An antibody Fv against a Blastomonas peptidase C39 domain

Our target was a peptidase C39 domain-containing protein from an unclassified Blastomonas, possibly just one domain of it.

Target sequence: MHQHRCATATSIATELPPYCQGDLDGLCGPYALINALRITLEPFRIISDDQARDLLRQMVDHAIPPKQMAESLRDGITLPKLRKMAMLLAELATDKVTGVQLIEISAANEAERWETLSLLVEAGSPVLFHDNTIDHYTVAIGLTASRVRLYEGDGQQWLARVGLRLRHAMAFIVEPA

Starting Fv: VH: QVQLVQSGAEVKKPGSSVKVSCKASGGTLSRSPLSWVRQAPGQGLEWMGWIKPKSGNTNYAQKFQGRVIITADESSNTAYMELNSLKSEDTAVYYCAKRYGPDTDDILLFLTNALAIWGQGTMVTVSS VL: DIVLTQTPLSLPVSLGDQASISCRSSQSLVGRNRTLYIHWYLQKPGQSPKLLIYKASRRLSGVPDRFSGSGSGTDFTLKISRVEAEDLGVYFCSQGDREFIYTFGAGTKLELK

Predicted structure:
């Protein structure tokens, strides 16, 4: 997906900001959070479609002021709002036995970020990250030396690691409550 | 940086109980498990159990089940380890220890559960 | 239950020597959804243990680069390229699992010949 470019139909289309999931759908961030949570919790409990819809509603109500609702749904969820949603999800997902904690990946360099991602996905915690090249939040579920395995759409997709930057990465981890 | 300061040395008689405190400063205990580890003179390290102060949940090593009680008081930022029915074999230095929190400069210290922060230790001597 | 076996239990050295300490796990620490990590500690007389190496090979900030850790699976090694006087003491390997259950090796005493 390309940014706006000048002068021709092709150059104009490449200048358009990238769209998330189904074009015009600003909820790629919240969907990525729910997908990450579902995978993280899978060994412990299943989140139904109805529960996922209810979680989405609670996230939106919690993090998006009513005045900003239409703009946020159209243009995408800002990182501060997404972080607020993630914190709520960790709280709602915690029960008396299972503790769910939000982790934000804060490392000094890209190599440490990739090592942290590798550790998390090997431990059953997928990593939500922002792919800045297409302005899209997605979920990493696996890693090879050259590729990242994604969980979106019909389940799985691969991207080359070369050129990806791990930005604003988050994960849920499970610990005893 | 969080620091753990423990209560002072104690001398106890067999059959009695001891309660050792571990107070945190420079940060809160509430979100991270706090472990108790002991070391008899000239011996290695032995994990006794942990508490998550916020929930009050504990887990005890099988050897100490029924004799150890680990508690925490969030308002004073202090954890406690009580060991009952003391025997001479319980003579040891008792440590509280924890990992760094998730706000650490190196998140891998948190994620790998390394016990990075240790109290100074409390000598408990059990003798008649 | 995981048992960590350290060898040797005593390691006499001269200053400037290279030292090598082994830690062997009774079970592989690498597994699907249960990768576990070896950490190394130094305990000097009268002091609490001090973390040196975490995740088998990563030095804690402030630990000199003469310390190095390696290994995976069941076999782990801590090396000191040139022993200095402040390195003397007892070294422990340890692991903590995702349930926060910790196990320790018996220790290796690094001491002058």
């Amino acid at each position: 997906m390309h940014q706006h470019r000048c002068a021709t139909a092709t150059s104009i289309a490449t200048e358009l900001p990238p769209y998330c999931q189904g074009d015009l759908d600003g909820l790629c961030g919240p969907y990525a959070l729910i997908n990450a949570l579902r995978i993280t919790l899978e060994p412990f409990r299943i989140i139904s479609d109805d529960q996922a819809r209810d979680l989405l509603r609670q996230m939106v109500d919690h993090a998006i002021p009513p005045k900003q609702m239409a703009e946020s749904l159209r243009d995408g969820i800002t990182l501060p709002k997404l972080r607020k949603m993630a914190m709520l999800l960790a709280e709602l997902a915690t029960d008396k036995v299972t503790g769910v904690q939000l982790i934000e990946i804060s490392a000094a360099n890209e190599a440490e970020r990739w090592e942290t991602l590798s550790l998390l996905v090997e431990a059953g915690s997928p990593v939500l990250f922002h792919d800045n090249t297409i302005d899209h939040y997605t979920v990493a579920i696996g890693l090879t030396a050259s590729r990242v395995r994604l969980y979106e759409g019909d389940g799985q997709q691969w991207l080359a690691r070369v050129g990806l930057r791990l930005r604003h990465a988050m994960a849920f981890i499970v610990e005893p409550a | 940086q969080v620091q753990l300061v423990q209560s002072g040395a104690e001398v106890k008689k067999p059959g009695s109980s001891v309660k050792v405190s571990c107070k945190a400063s420079g940060g809160t205990l509430s979100r991270s498990p706090l472990s108790w580890v002991r070391q008899a003179p000239g011996q290695g390290l032995e994990w006794m159990g942990w508490i998550k102060p916020k929930s009050g949940n504990t887990n005890y090593a099988q050897k100490f089940q029924g004799r150890v009680i680990i508690t925490a008081d969030e308002s004073s930022n202090t954890a406690y380890m009580e060991l009952n029915s003391l025997k001479s074999e319980d003579t040891a230095v008792y440590y509280c220890a924890k990992r760094y929190g998730p706000d650490t400069d190196d998140i891998l210290l948190f994620l790998t559960n390394a016990l990075a922060i240790w109290g100074q230790g409390t000598m408990v001597t059990v003798s008649s | 239950d995981i048992v960590l076996t350290q060898t040797p239990l005593s390691l006499p050295v001269s200053l400037g020597d290279q030292a090598s300490i082994s830690c062997r796990s009774s079970q592989s620490l690498v597994g699907r959804n249960r990768t576990l990590y070896i950490h190394w500690y130094l305990q000097k007389p009268g002091q609490s243990p001090k973390l040196l190496i975490y995740k088998a090979s990563r030095r804690l900030s402030g630990v000199p680069d003469r310390f190095s850790g390696s290994g995976s699976g069941t076999d782990f090694t801590l090396k000191i390229s040139r022993v200095e006087a402040e390195d003397l003491g007892v070294y422990f390997c340890s692991q903590g699992d995702r349930e926060f259950i910790y196990t320790f090796g018996a220790g290796t005493k690094l001491e002058l010949k």

The site combined a helix running through Glu112, Glu115, Thr116, Leu119, Leu120 and Ala123, strand residues Ile103 and Ile173, and the chain's end at Glu175, Pro176 and Ala177. Residues prefixed H: or L: belong to the antibody's heavy or light chain, numbered sequentially along each, and unprefixed residues belong to the target.

All structures were computed, and the binding outcomes came from scoring their interfaces rather than from measurement. Each variant was built on the best design so far, which we'll call the reference.

We began with L:Y37L, and relative to the reference, predicted binding was essentially unchanged. This CDR-L1 tyrosine had rested against Leu119. The smaller leucine made no steady contact, while L:Arg32 picked up Pro43 and Gly124. The ring seemed dispensable, perhaps because other residues also covered Leu119. The starting design remained the reference.

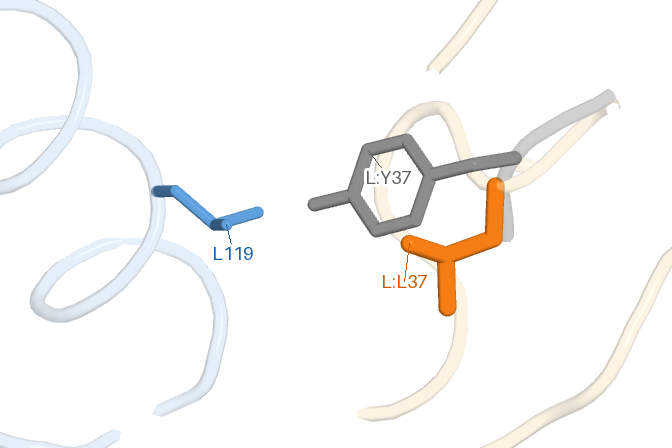
L:Y37L near Leu119, with the old side chain gray, the new one orange and the target's residues blue. These views use one predicted model apiece and draw its polar contacts as dashes; only those that persist from model to model count as bonds in the text.

Variant L:R98K, scored against the target, showed no real change in predicted affinity. In CDR-L3, the arginine had lain against Ala123 and hydrogen-bonded to its backbone. Lysine kept the charge but only grazed Ala123 and Pro176, so that bond apparently mattered little. We stayed with arginine.

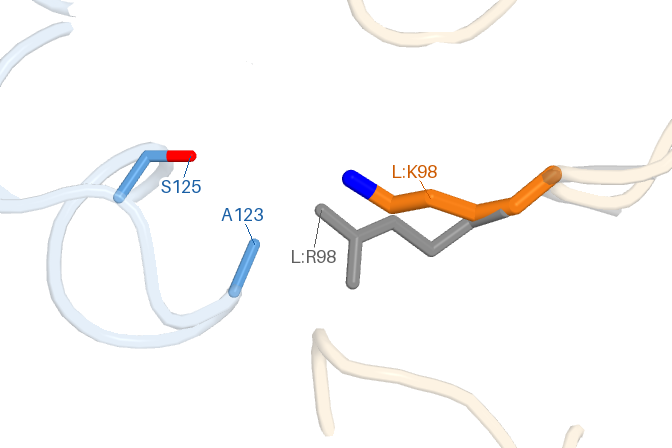
L:R98K with Ala123 and Ser125.

With H:L111G and L:N33P together, the complex was expected to be far less stable. No reliable pose emerged. H:Leu111, in CDR-H3, had nestled among Leu119, Leu120 and Ile173, whereas L:Asn33, in CDR-L1, had no lasting contact. Glycine would leave that hydrophobic patch uncovered, but proline could also have distorted its loop, so we couldn't separate the two. Neither was kept.

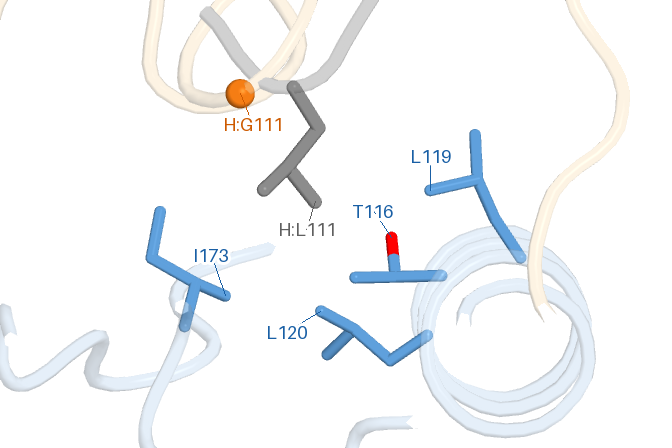
H:L111G with Thr116, Leu119, Leu120 and Ile173.

The model said H:P102N strengthened the interface. This CDR-H3 proline had only brushed Gln101 and Ile103, and asparagine formed a hydrogen bond to Gln101. Elsewhere, L:Thr35 settled against Ala123 and L:Arg98 lost its backbone bond there. An amide can donate hydrogen bonds where proline cannot, which may explain the gain, although a freer loop might also have helped. This variant became the reference.

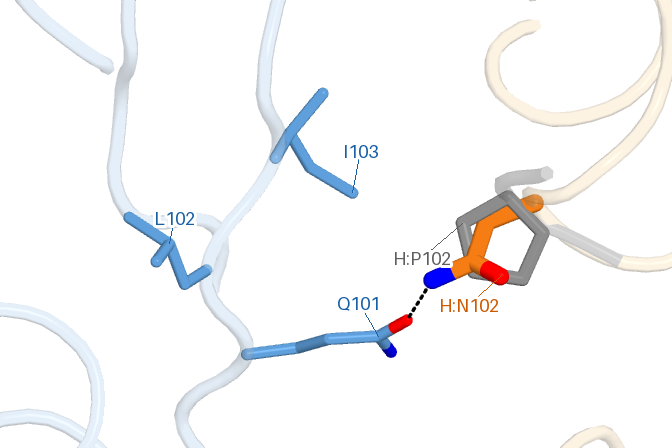
H:P102N with Gln101, Leu102 and Ile103.

Per the model, H:R99E severely impaired recognition of the target. The CDR-H3 arginine had formed a salt bridge with Glu175, and with glutamate the binder could not be placed confidently. The likely reason was that an attraction had become a repulsion between acids. Arginine stayed.

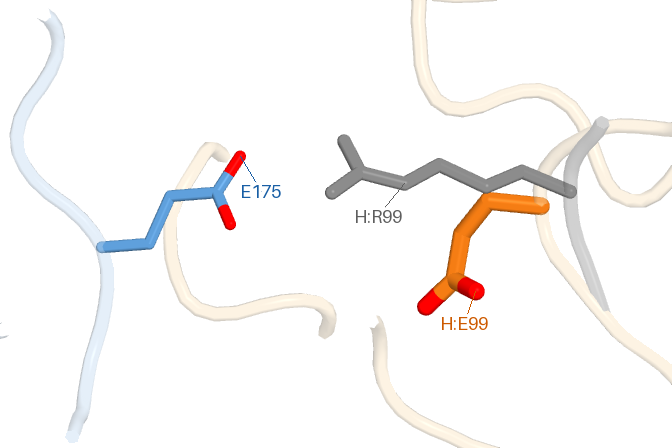
H:R99E with Glu175.

For L:G31A, predicted binding held roughly level with the reference. The CDR-L1 glycine had just skimmed Glu122, and alanine made no consistent contact. An extra methyl group at the rim seemed to have nothing to work with, and it wasn't carried forward.

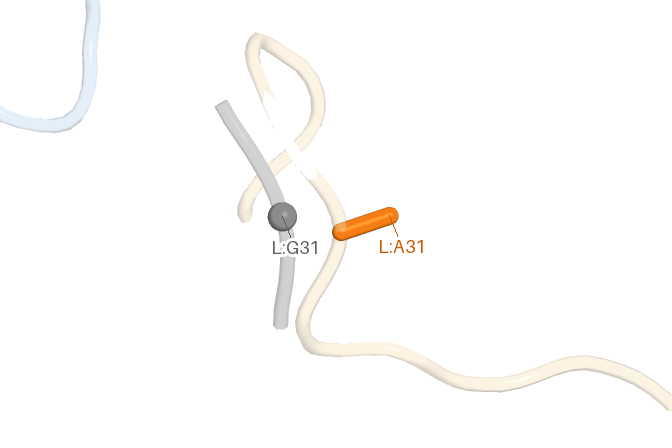
A close-up of L:G31A, with no target residue near enough to draw.

Variant H:L108Y brought a large loss in computed affinity. The CDR-H3 leucine had lain along the helix at Glu115, Thr116 and Leu119. Tyrosine still met Glu115 and Leu119 and even hydrogen-bonded to Glu115, while L:Arg98 regained its bond to Ala123. But the Thr116 contact disappeared, as did the salt bridge from L:Lys55 in CDR-L2 to Glu115. The bulky ring plausibly disturbed both, and the added hydrogen bonds didn't compensate. We kept leucine.

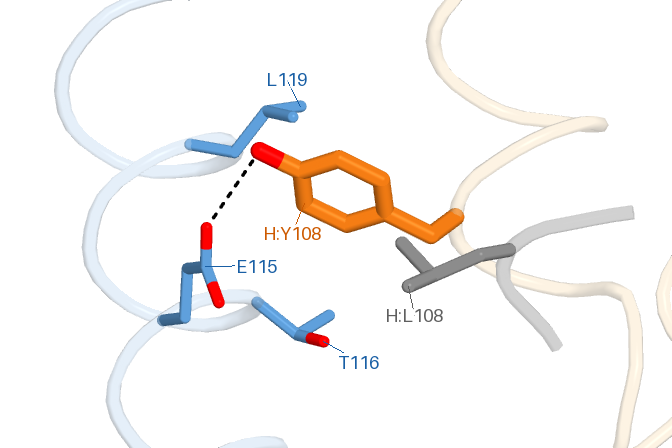
H:L108Y with Glu115, Thr116 and Leu119.

Once the binder acquired H:P33Y and H:I107L, the complex was predicted to be more stable. In CDR-H1, proline had made no steady contact, whereas tyrosine lay against Glu175 and Pro176 and hydrogen-bonded to the Pro176 backbone. In CDR-H3, leucine touched Ile103 and Thr116, just as isoleucine had. Over in CDR-H2, H:Ser55 gained a bond to the Ala177 backbone, and H:Lys52 gave up its Glu175 salt bridge and its hold on Pro176. Aromatic rings pair well with proline, so tyrosine is a tempting explanation, but neither mutation was tested alone. Both entered the new reference.

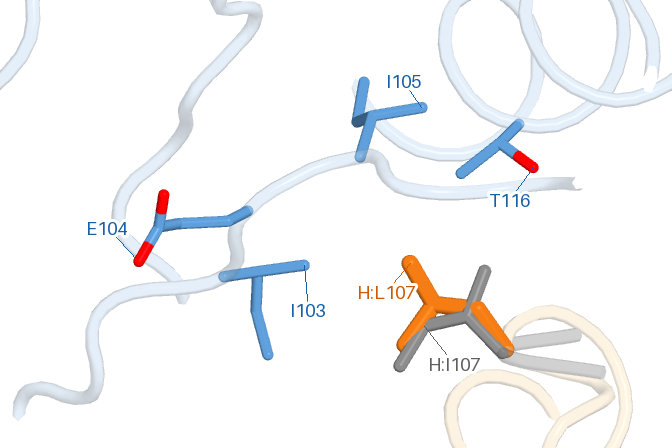
H:I107L with Ile103, Glu104, Ile105 and Thr116.

In the model, H:L107M with L:R98K left the interface about as strong as before. The flexible methionine traded leucine's contacts with Ile103 and Thr116 for one with Ser106. Lysine lost arginine's backbone bonds to Ala123 and Val174, and H:Asn57 in CDR-H2 came to rest against Ala177. The contacts didn't explain why those losses cost so little. The reference stood.

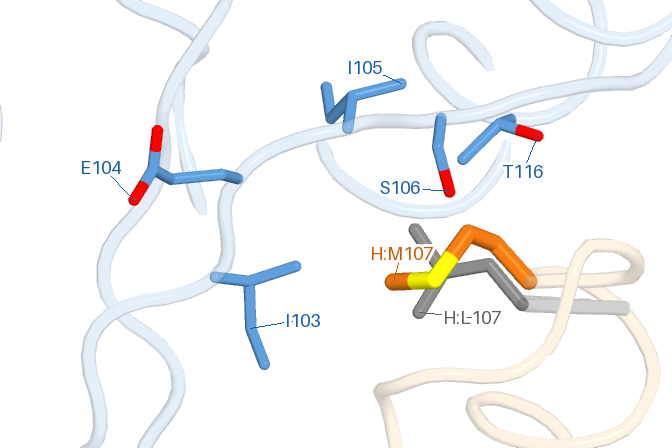
H:L107M with Ile103, Ser106 and Thr116.

By the prediction, H:T104G probably left recognition intact. This CDR-H3 threonine had no regular partner on the target, and glycine came only lightly against Ser106. Removing an apparently idle side chain offered no advantage, so threonine remained.

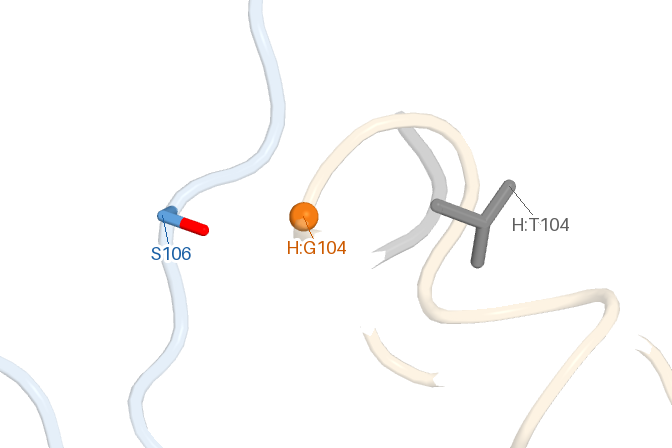
H:T104G with Ser106.

With H:L107A and L:F100N, predicted binding deteriorated sharply, and no dependable pose was found. H:Leu107 had covered Ile103 and Thr116, and L:Phe100, in CDR-L3, had leaned on Glu175 and Pro176. A short alanine and a polar asparagine would strip nonpolar surface from separate parts of the site. Either or both could have been responsible, and both were dropped.

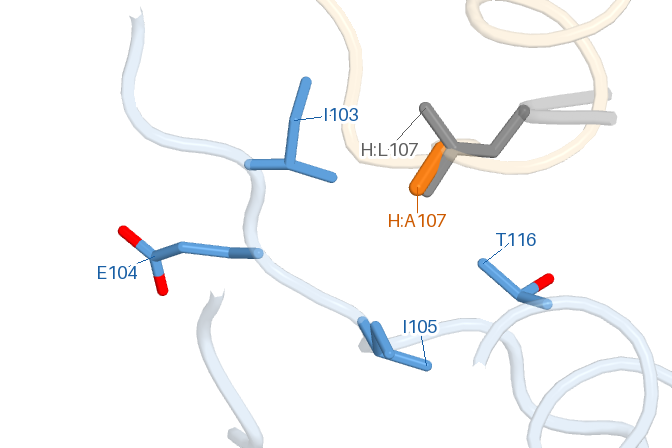
H:L107A with Ile103, Glu104, Ile105 and Thr116.

The variant combining H:Y33Q and H:L111H showed a steep fall in predicted affinity. Its placement was uncertain too. Glutamine removed the ring that had engaged Glu175 and Pro176, and histidine put a polar ring where leucine had sat among Ile103, Leu119, Leu120 and Ile173. Both looked unfavorable, but their shares were unknown. The reference was retained.

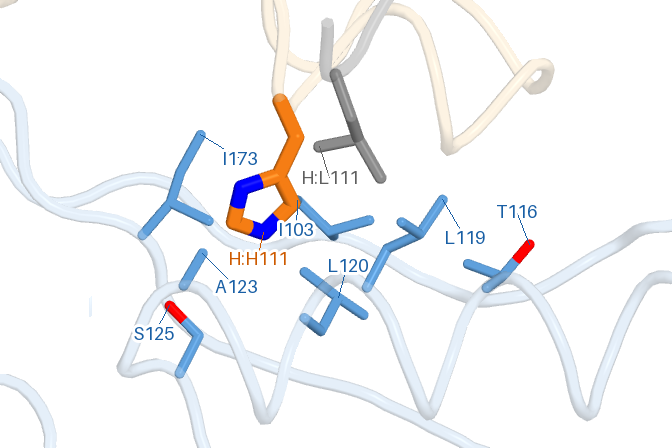
H:L111H with Ile103, Leu119, Leu120 and Ile173.

Given H:L111R, the complex was expected to be much less stable. There was no trustworthy pose, and this time the position had changed alone. Leucine's neighbors, Ile103, Leu119, Leu120 and Ile173, were all hydrophobic, so a long, charged side chain was presumably costly to bury there. Leucine stayed.

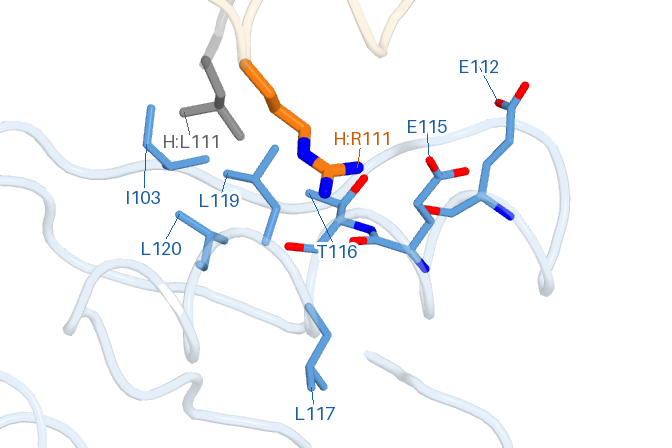
H:L111R with Ile103, Leu119, Leu120 and Ile173.

L:G31A came up again on the newer reference, and the model said it left the interface much as it was. Neither glycine nor alanine held a contact, consistent with a position outside the working interface. We kept glycine.

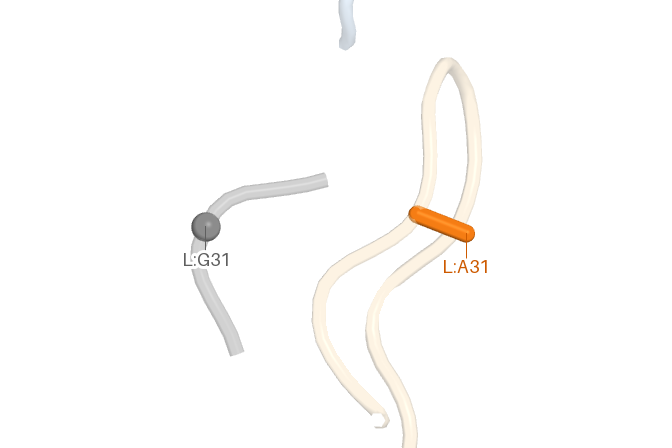
A close-up of L:G31A, with no target residue within drawing range.

Per the model, H:T104G together with L:R32K made little difference to recognition. The glycine again grazed Ser106. In CDR-L1, arginine had only fleetingly met Glu122, and lysine made no steady contact. Both positions appeared peripheral, and neither mutation was adopted.

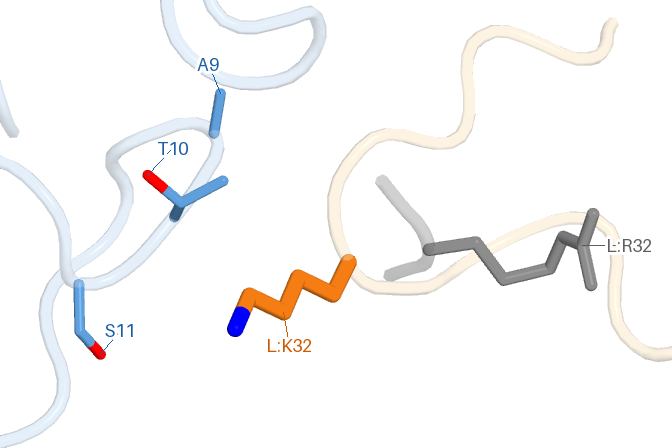
L:R32K with Ala9, Thr10 and Ser11.

For H:N57V with H:L111Y, predicted binding dropped far below the reference. No convincing pose resulted. Valine's side chain couldn't reproduce asparagine's hydrogen bond to the Ala177 backbone, and tyrosine brought a large, hydroxyl-tipped ring into leucine's hydrophobic patch. Crowding was plausible, but the pairing left the cause open. Both were set aside.

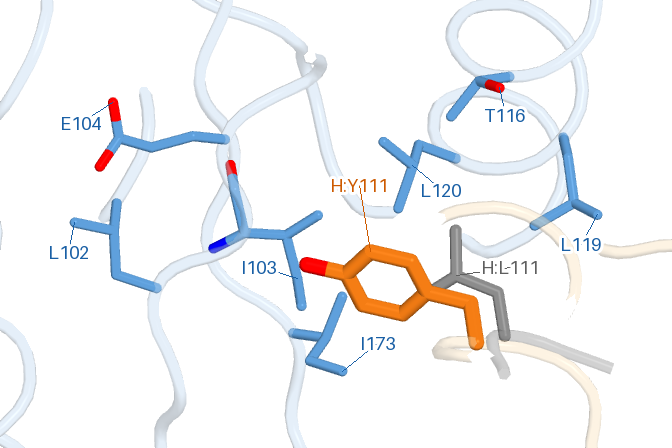
H:L111Y with Ile103, Leu119, Leu120 and Ile173.

The best design overall therefore carried H:P33Y, H:P102N and H:I107L. It was predicted to bind better than the start, with a confidently modelled interface, although H:Asn102's bond to Gln101 was no longer among its main contacts.

Final Fv: VH: QVQLVQSGAEVKKPGSSVKVSCKASGGTLSRSYLSWVRQAPGQGLEWMGWIKPKSGNTNYAQKFQGRVIITADESSNTAYMELNSLKSEDTAVYYCAKRYGNDTDDLLLFLTNALAIWGQGTMVTVSS VL: DIVLTQTPLSLPVSLGDQASISCRSSQSLVGRNRTLYIHWYLQKPGQSPKLLIYKASRRLSGVPDRFSGSGSGTDFTLKISRVEAEDLGVYFCSQGDREFIYTFGAGTKLELK

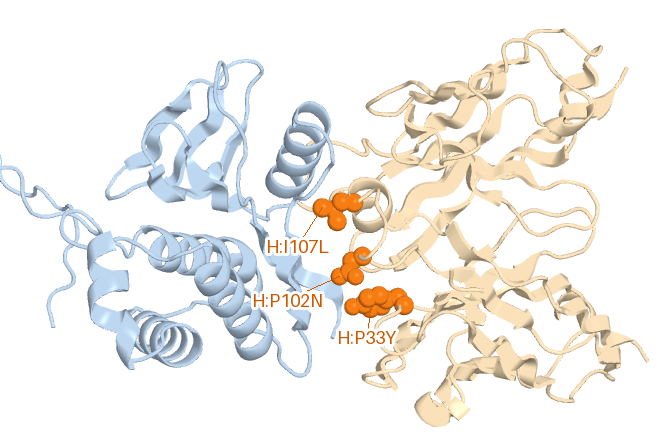
The final complex, with the target pale blue, the binder pale orange and side chains that differ from the start as orange spheres.

So what did this target want? The predictions favored medium-sized aliphatic side chains in CDR-H3: H:Leu111 among Ile103, Leu119, Leu120 and Ile173, H:Leu108 along the helix, and leucine or a similar residue at H:107. They favored a positive charge at H:99 facing Glu175, and asparagine over proline at H:102. The best model also placed L:Lys55 and L:Arg58 against the helix's glutamates, surrounded Pro176 with H:Tyr33, H:Trp50 and L:Phe100, and bonded H:Ser55 and H:Asn57 to the Ala177 backbone, though none of these was tested alone.

The clearest things to avoid were an acid at H:99, tyrosine at H:108 and arginine at H:111, and every other replacement of H:Leu111 also belonged to a variant predicted to bind far worse. The substitutions tried at L:31, L:32, L:37, L:98 and H:104 were tolerated but brought no predicted gain.